Q: Which surface of the target does the binder cover?

A: The target is a BLUF domain-containing protein from Lacimicrobium. The binder, a nanobody, covers the edge of a strand, the loop that follows it and a stretch near the N-terminus. All structures and binding effects described here are computed, not measured, however believable they seem.

Q: The target sequence is: MTQQRLYQLIYISDATGPVTQTILDDIAIQAKIYNAGVQITGRLLATDKHFIQVLEGGKGEVEALMGKISEDKRHHNLRILSRGPVVGREFSQWSMGVKGYLDEQEQQDMIQILNMYGANHSYSEEQVEALYFLIQKA

The starting nanobody, numbered sequentially rather than by an antibody scheme, is: QVQLVESGGGLVQAGGSLRLSCAASRSTVPLYIMGWYRQAPGKQRELVADINSGGSTYYADSVKGRFTIARDNAKNTAYLQMNSLKPEDTAVYYCNAVPSGLDREELWGQGTQVTVSS

A model of the two together, with the target as the first chain:
Amino acid sequence: MTQQRLYQLIYISDATGPVTQTILDDIAIQAKIYNAGVQITGRLLATDKHFIQVLEGGKGEVEALMGKISEDKRHHNLRILSRGPVVGREFSQWSMGVKGYLDEQEQQDMIQILNMYGANHSYSEEQVEALYFLIQKA
Amino acid sequence: QVQLVESGGGLVQAGGSLRLSCAASRSTVPLYIMGWYRQAPGKQRELVADINSGGSTYYADSVKGRFTIARDNAKNTAYLQMNSLKPEDTAVYYCNAVPSGLDREELWGQGTQVTVSS
Repeated sequence: MTQQRLYQLIYISDATGPVTQTILDDIAIQAKIYNAGVQITGRLLATDKHFIQVLEGGKGEVEALMGKISEDKRHHNLRILSRGPVVGREFSQWSMGVKGYLDEQEQQDMIQILNMYGANHSYSEEQVEALYFLIQKA
Repeated sequence: QVQLVESGGGLVQAGGSLRLSCAASRSTVPLYIMGWYRQAPGKQRELVADINSGGSTYYADSVKGRFTIARDNAKNTAYLQMNSLKPEDTAVYYCNAVPSGLDREELWGQGTQVTVSS
């Protein structure tokens, strides 16, 4: 079966330990290599406590990558907020755009917002839509 | 729960036009994506065109400039205008829809035959 329709998945997870810029740099290198090889694009936002990621690509490729991500020891308590088909690729310029919100003073509003999302266990459609816009604009 | 009702298929001469319709009936569930796939004999099913609720579209390269997808959100209906039809467009065309929500799964119609004679 040839599938051309794009699939998008959004998750939040809790960091196992404090997220550092070194951790984010390592993730960015690994993700750019892997994601380019399987035509996955997306963004990863992080605070010191949470990872928040959107992935776009073929359904099989995105689900295979999620299998690898779910086994990564750097985080736990992974919650899929949204998944399914989408029209058009929204993050075409990045194999993975990584952005850390790790303790800069001008970032404190975004850190507070992202940590508020990370503290939840369930999310309404409106909350997920608002988070998606934040991921796009970040 | 949502049922997709396709219409507009048939036989047409090369160079002609057809308009496919797909109505989502028996439900008021908002549809995020509506569109069409097609499958010719001996070939894999391929995506032809999509449109989401905001009007963003996708077209397969083989149909760009000839096919136009549109939707009427008030009627939960999508339309595929197929112009300049070629014999290679001959296939069963399947309506496809994706309801709104956080876990979006595809729904399929039963298909309608489009045959383009030379």

Taking this as the parent sequence, what do D50L and I51S do?

A: In CDR2, D50 forms a salt bridge with target R5 and rests against target V87, which I51 only grazes. The result is a large predicted loss, with no reliable binding pose. Leucine cannot pair with arginine's charge, a likely cause, though I51S may contribute.

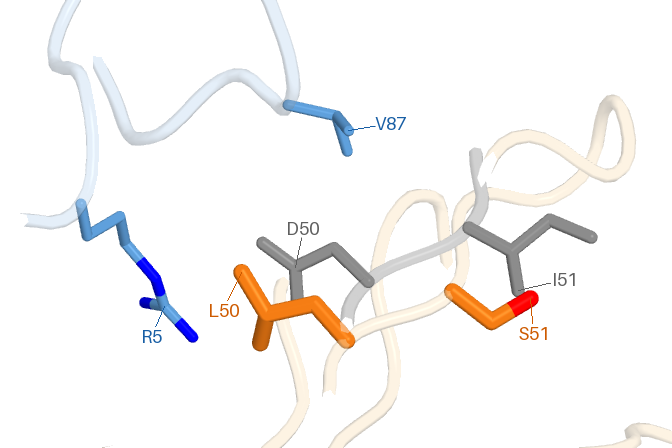
D50L and I51S near target R5 and V87, with old side chains gray, new ones orange and target residues blue. Dashes in these pictures mark polar contacts in a single prediction; a bond that most other predictions lack is treated as absent in the text.

Q: What about D50S, T57V, G101N and R104T?

A: Besides D50, these replace T57 and G101, which brush target V87 and E125 respectively, and R104 in CDR3, which hydrogen-bonds along target S82 to P85. Computed binding goes down sharply, and no dependable pose emerges. The salt bridge and R104's long side chain go together, so either could be responsible.

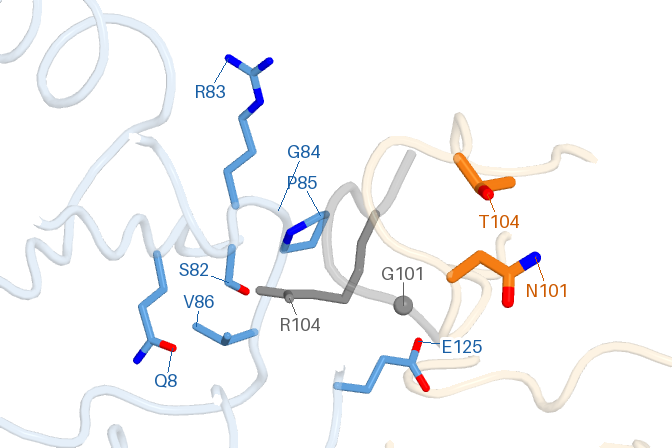
R104T and G101N, laid onto the parent's pose, near target S82 to V86 and E125.

Q: And N52S, S56V, N96D and V98K?

A: N52 lies against target V87 and S56 skims it. In CDR3, N96 hydrogen-bonds to target R5 and V98 rests on target P85. This mutant is a far poorer predicted binder, without a trustworthy pose. A lysine beside R5 may be repelled, but the four mutations cannot be separated.

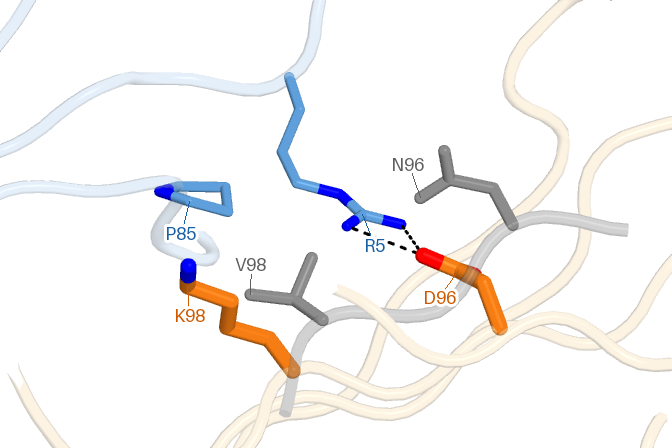
V98K and N96D beside target R5 and P85.

Q: What does L102P do alone?

A: L102 in CDR3 nestles against target S82, E125 and V128, and its backbone hydrogen-bonds to that of target R83. The mutation is expected to reduce affinity greatly, and the pose becomes uncertain. Proline lacks an amide hydrogen and restricts the backbone, which probably disrupts this pairing with the strand edge.

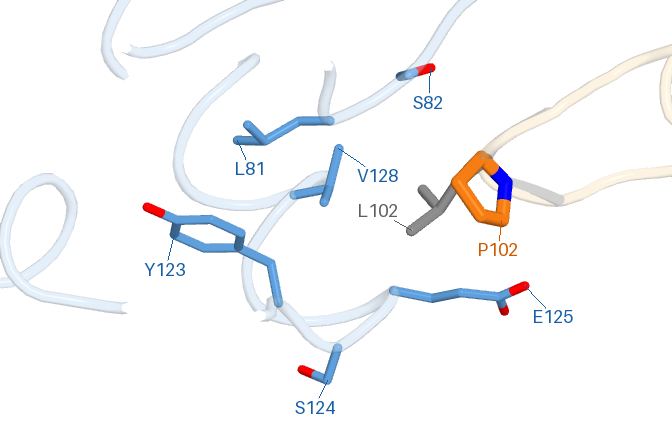
L102P near target L81, S82, E125 and V128.

Q: How do I51P and S100R fare?

A: I51 hardly reaches target V87, and S100 has no lasting target contact. Computed binding goes down, with no convincing pose. The contacts do not explain this, although proline could distort the strand carrying D50 and N52.

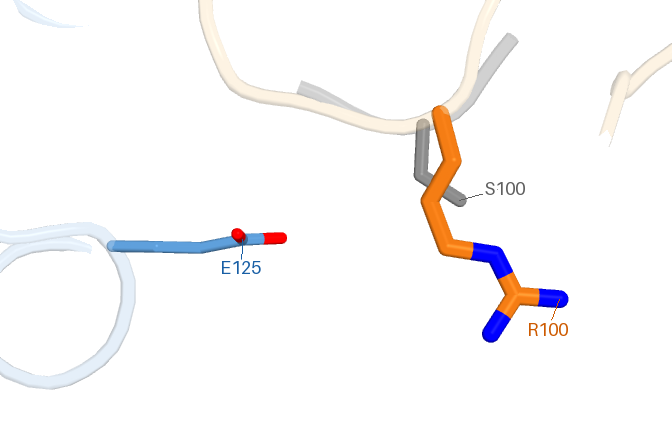
S100R near target E125.

Q: What happens with D50M and V98L?

A: D50 pairs with target R5, and V98 sits on target P85. There is a large predicted loss, and the nanobody finds no clear pose. Methionine cannot keep the salt bridge, and the larger leucine may add crowding.

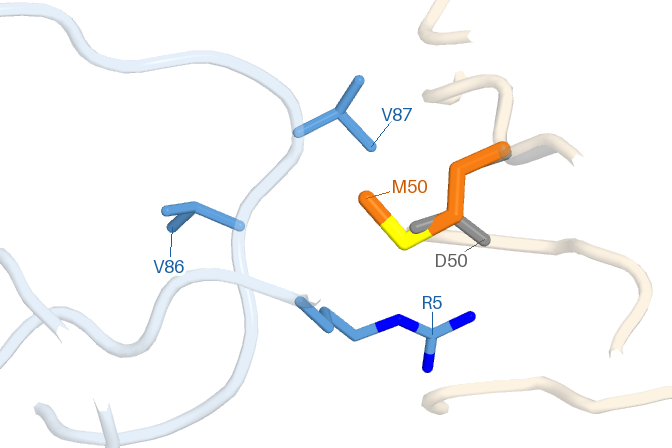
D50M, laid onto the parent's pose, beside target R5, V86 and V87.

Q: What about Y32L, G101L, L102R and R104G?

A: Y32 in CDR1 leans on target V86, G101 grazes target E125, and L102 and R104 grip the target strand around R83. The mutant is a much poorer predicted binder, lacking a credible pose. Rewriting this much of CDR3 plausibly releases the strand, though no single mutation can be blamed.

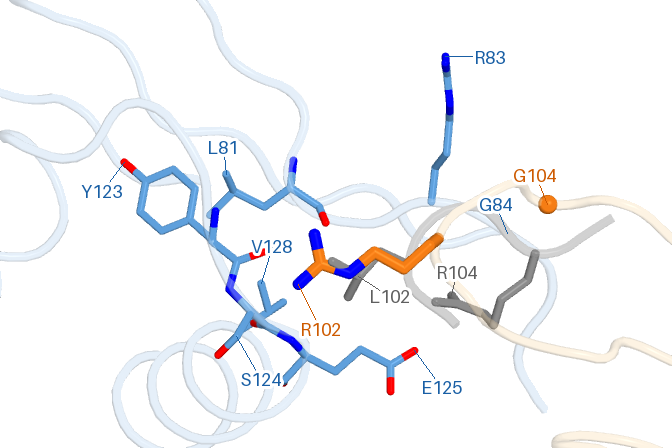
L102R and R104G, laid onto the parent's pose, near target R83, G84 and E125.

Q: And L31I, Y32W, S56R and R104F?

A: L31 makes no lasting contact, Y32 lies on target V86, S56 skims target V87, and R104 hydrogen-bonds along target S82 to P85. Together the mutations give a predicted gain, and all four enter the parent sequence.

I31 still stays clear, while W32 hydrogen-bonds to the backbone of target P85. R56 lies along target V87, hydrogen-bonds to the target backbone at V87 and R89, and forms a salt bridge with target E90. F104 covers target G84 and P85, a flat patch suited to an aromatic ring. The binder's I33 replaces its Y37 against target R5, and L102 lets go of target S82 and R83. The new contacts probably outweigh those lost, but the credit cannot be divided.

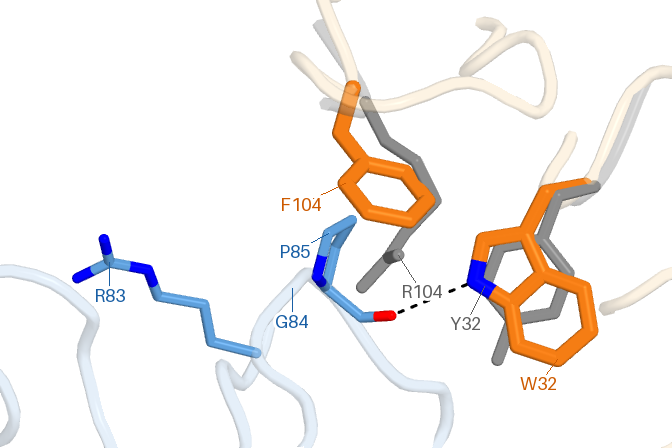
R104F and Y32W near target R83, G84 and P85, with the old binder laid onto the new pose.

Q: What does D50H do to this parent sequence?

A: D50 still pairs with target R5 and touches target V87. Computed binding goes down steeply, leaving no reliable pose. Histidine is bulkier and lacks the negative charge. Since this mutation stands alone, and leucine, serine and methionine also accompany predicted losses, the salt bridge looks central.

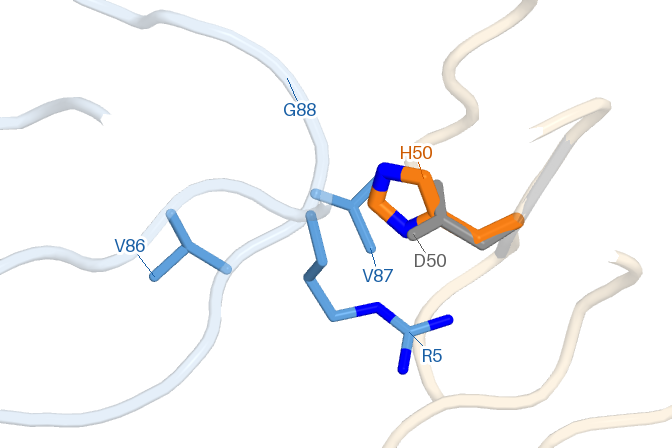
D50H, laid onto the parent's pose, near target R5 and V86 to G88.

Q: What about R56L?

A: R56 engages the target loop at V87, R89 and E90. Replacing it is expected to reduce affinity severely, and no firm pose remains. Leucine offers neither side-chain hydrogen bonds nor charge, on which this parent sequence apparently relies.

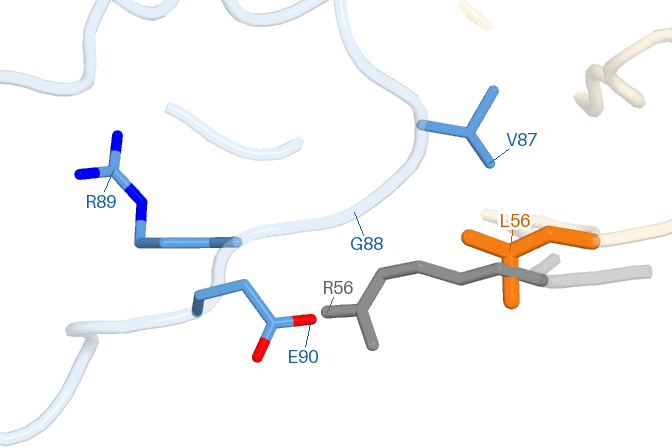
R56L beside target V87, G88, R89 and E90.

Q: And Y58D?

A: Y58 in CDR2 hydrogen-bonds to target Q3. The mutant is a better predicted binder and becomes the parent sequence. D58 settles against target G88, while the binder's L47 leaves target R5. The contacts offer no clear reason, though a small acid may fit better beside this arginine-bearing loop.

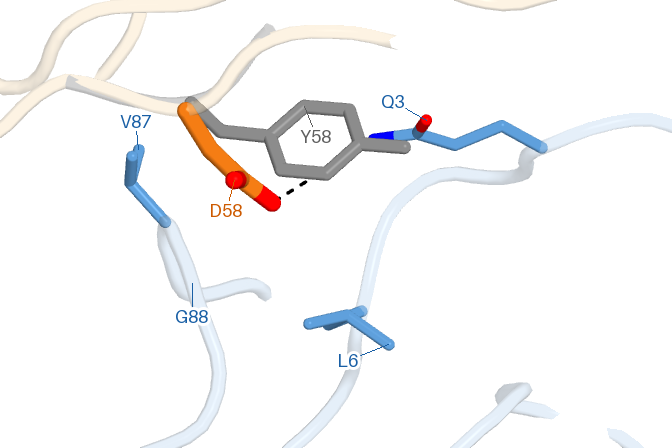
Y58D near target Q3, L6, V87 and G88.

Q: How do N52K, N96D, V98M and E106V fare?

A: N52 rests on target V87 and N96 hydrogen-bonds to target R5. V98 now only brushes target R5 and P85, and E106 only brushes R5. The outcome is a large predicted loss with no dependable pose. Both mutants that alter N52, N96 and V98 fare this way, suggesting that the cluster is sensitive without showing which member matters.

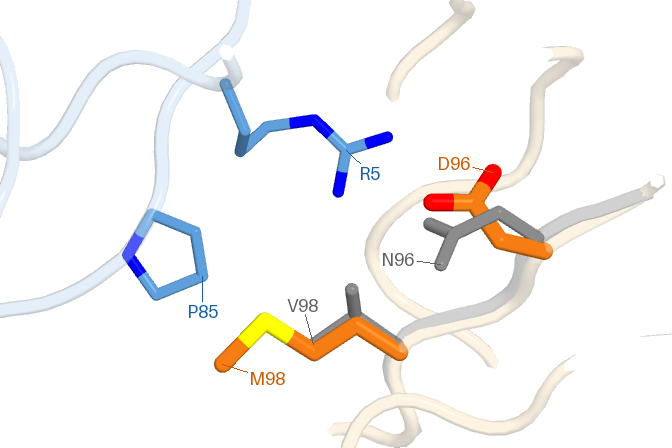
V98M and N96D, laid onto the parent's pose, beside target R5 and P85.

Q: What does I33L do?

A: I33 in CDR1 fits among target R5, P85, V86 and V87. Computed binding goes down. L33 keeps R5 and P85 but loses both valines, although the binder's L47 returns to R5. Isoleucine branches nearer the backbone than leucine, which seems to match this surface better.

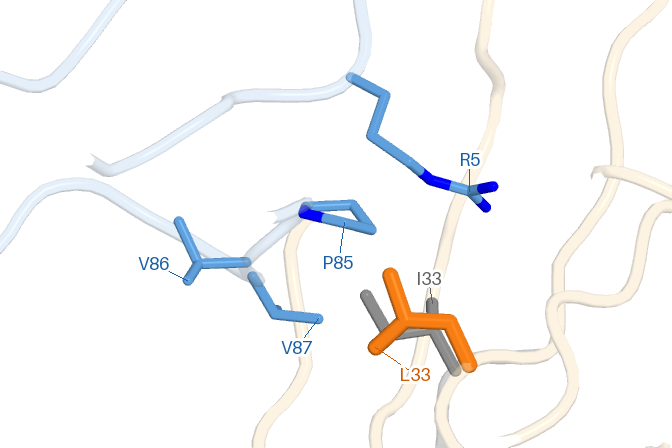
I33L among target R5, P85, V86 and V87.

Q: What about F104S and E106Q?

A: F104 covers target G84 and P85, while E106 just reaches target R5. The pair is expected to reduce affinity. S104 holds no lasting contact, and Q106 still only grazes R5. The binder's W32 loses its hydrogen bond, though its L47 and V98 gain contact with target R5 and P85 respectively. Losing the ring is the likelier cause, but the lost charge may also count.

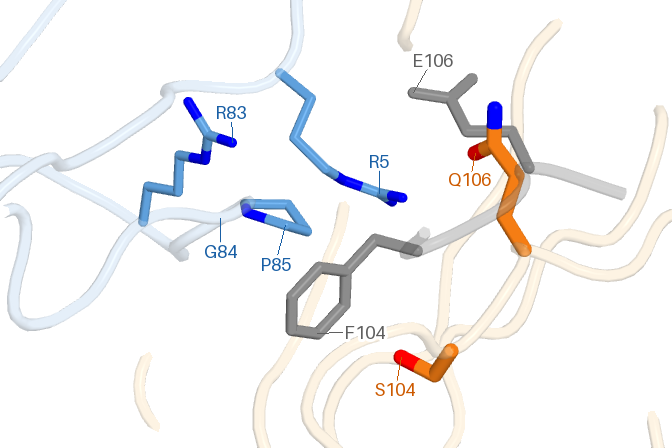
F104S and E106Q near target R5, R83, G84 and P85.

Q: And Y59R?

A: Y59 in CDR2 barely reaches target Q3. Computed binding stays about level, so the parent sequence is kept. R59 is just as peripheral, which probably explains the indifference.

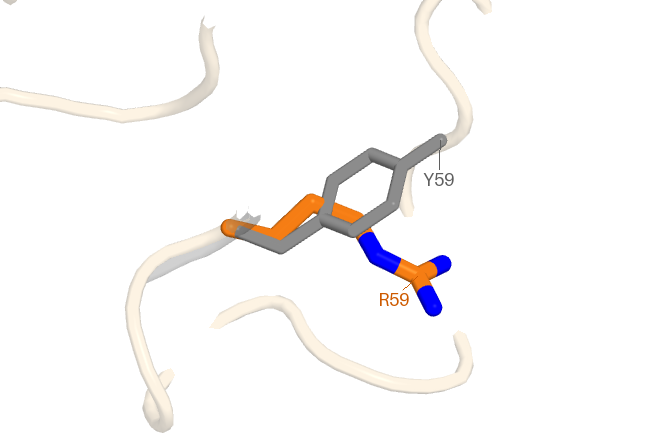
Y59R, with no target residue close enough to draw.

Q: What happens with P99L and L102P?

A: In this parent sequence, neither CDR3 residue holds a lasting target contact. Computed binding goes up, and both mutations are kept. The new residues also stay clear of the target, so contacts do not explain the gain; moving the proline may favor a useful loop shape. L102P is presumably tolerated now because the pairing with target R83 is already gone.

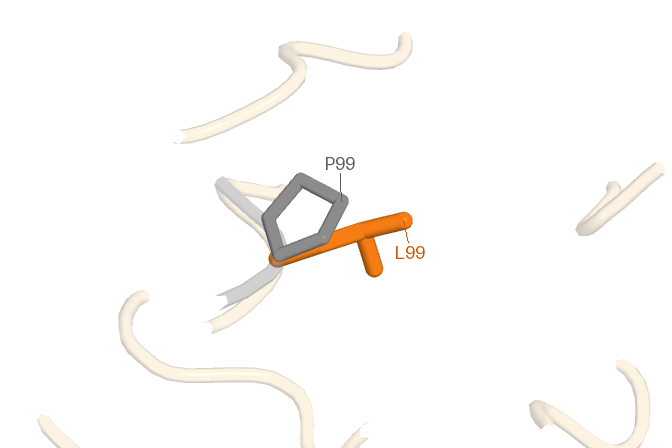
P99L, with no target residue close enough to draw.

Q: What about V98W and E106Y?

A: Both old residues lightly touch target R5, and V98 also skims target P85. This is a far poorer predicted binder, with no trustworthy pose. Two large rings may crowd the space around R5.

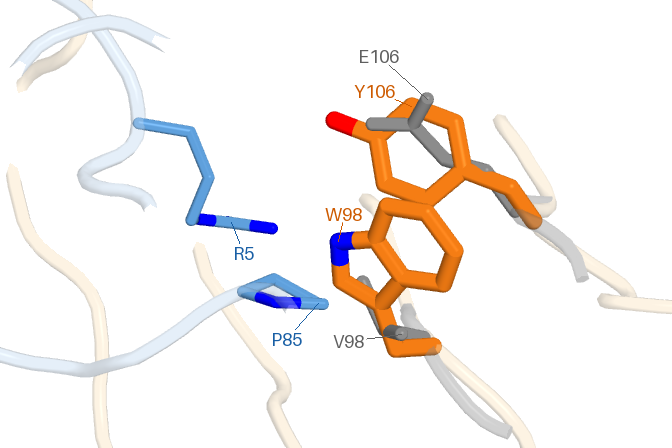
V98W and E106Y, laid onto the parent's pose, near target R5 and P85.

Q: Which design is best overall?

A: The one carrying L31I, Y32W, S56R, Y58D, P99L, L102P and R104F is a far better predicted binder than the start and has a confidently modelled interface. Its sequence is: QVQLVESGGGLVQAGGSLRLSCAASRSTVPIWIMGWYRQAPGKQRELVADINSGGRTDYADSVKGRFTIARDNAKNTAYLQMNSLKPEDTAVYYCNAVLSGPDFEELWGQGTQVTVSS

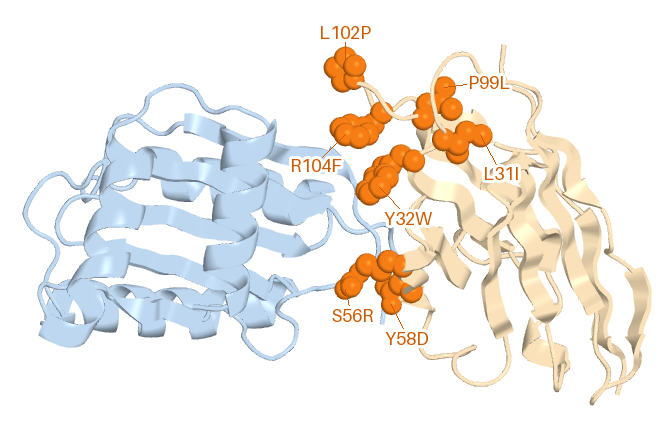
The whole final complex, with the target pale blue, the binder pale orange and side chains that differ from the start as orange spheres.

Q: What does this target want from a binder?

A: The predictions favor an acid at binder position 50 facing target R5, supported by N96, and an arginine at 56 reaching the target's loop backbone and E90. They favor isoleucine at 33 across target P85 to V87, with N52 alongside, and aspartate at 58 against target G88. An aromatic ring at 104 over target G84 and P85 and a tryptophan at 32 bonding to the P85 backbone also appear helpful, though neither is tested alone. Framework L47 and A60 complete the interface at the target's N-terminal stretch.

The predictions disfavor removing the charge at binder positions 50 or 56, swapping I33 for leucine and, less certainly, enlarging V98 or shrinking F104. Proline at 102 appears suitable only once that residue no longer pairs with the target strand.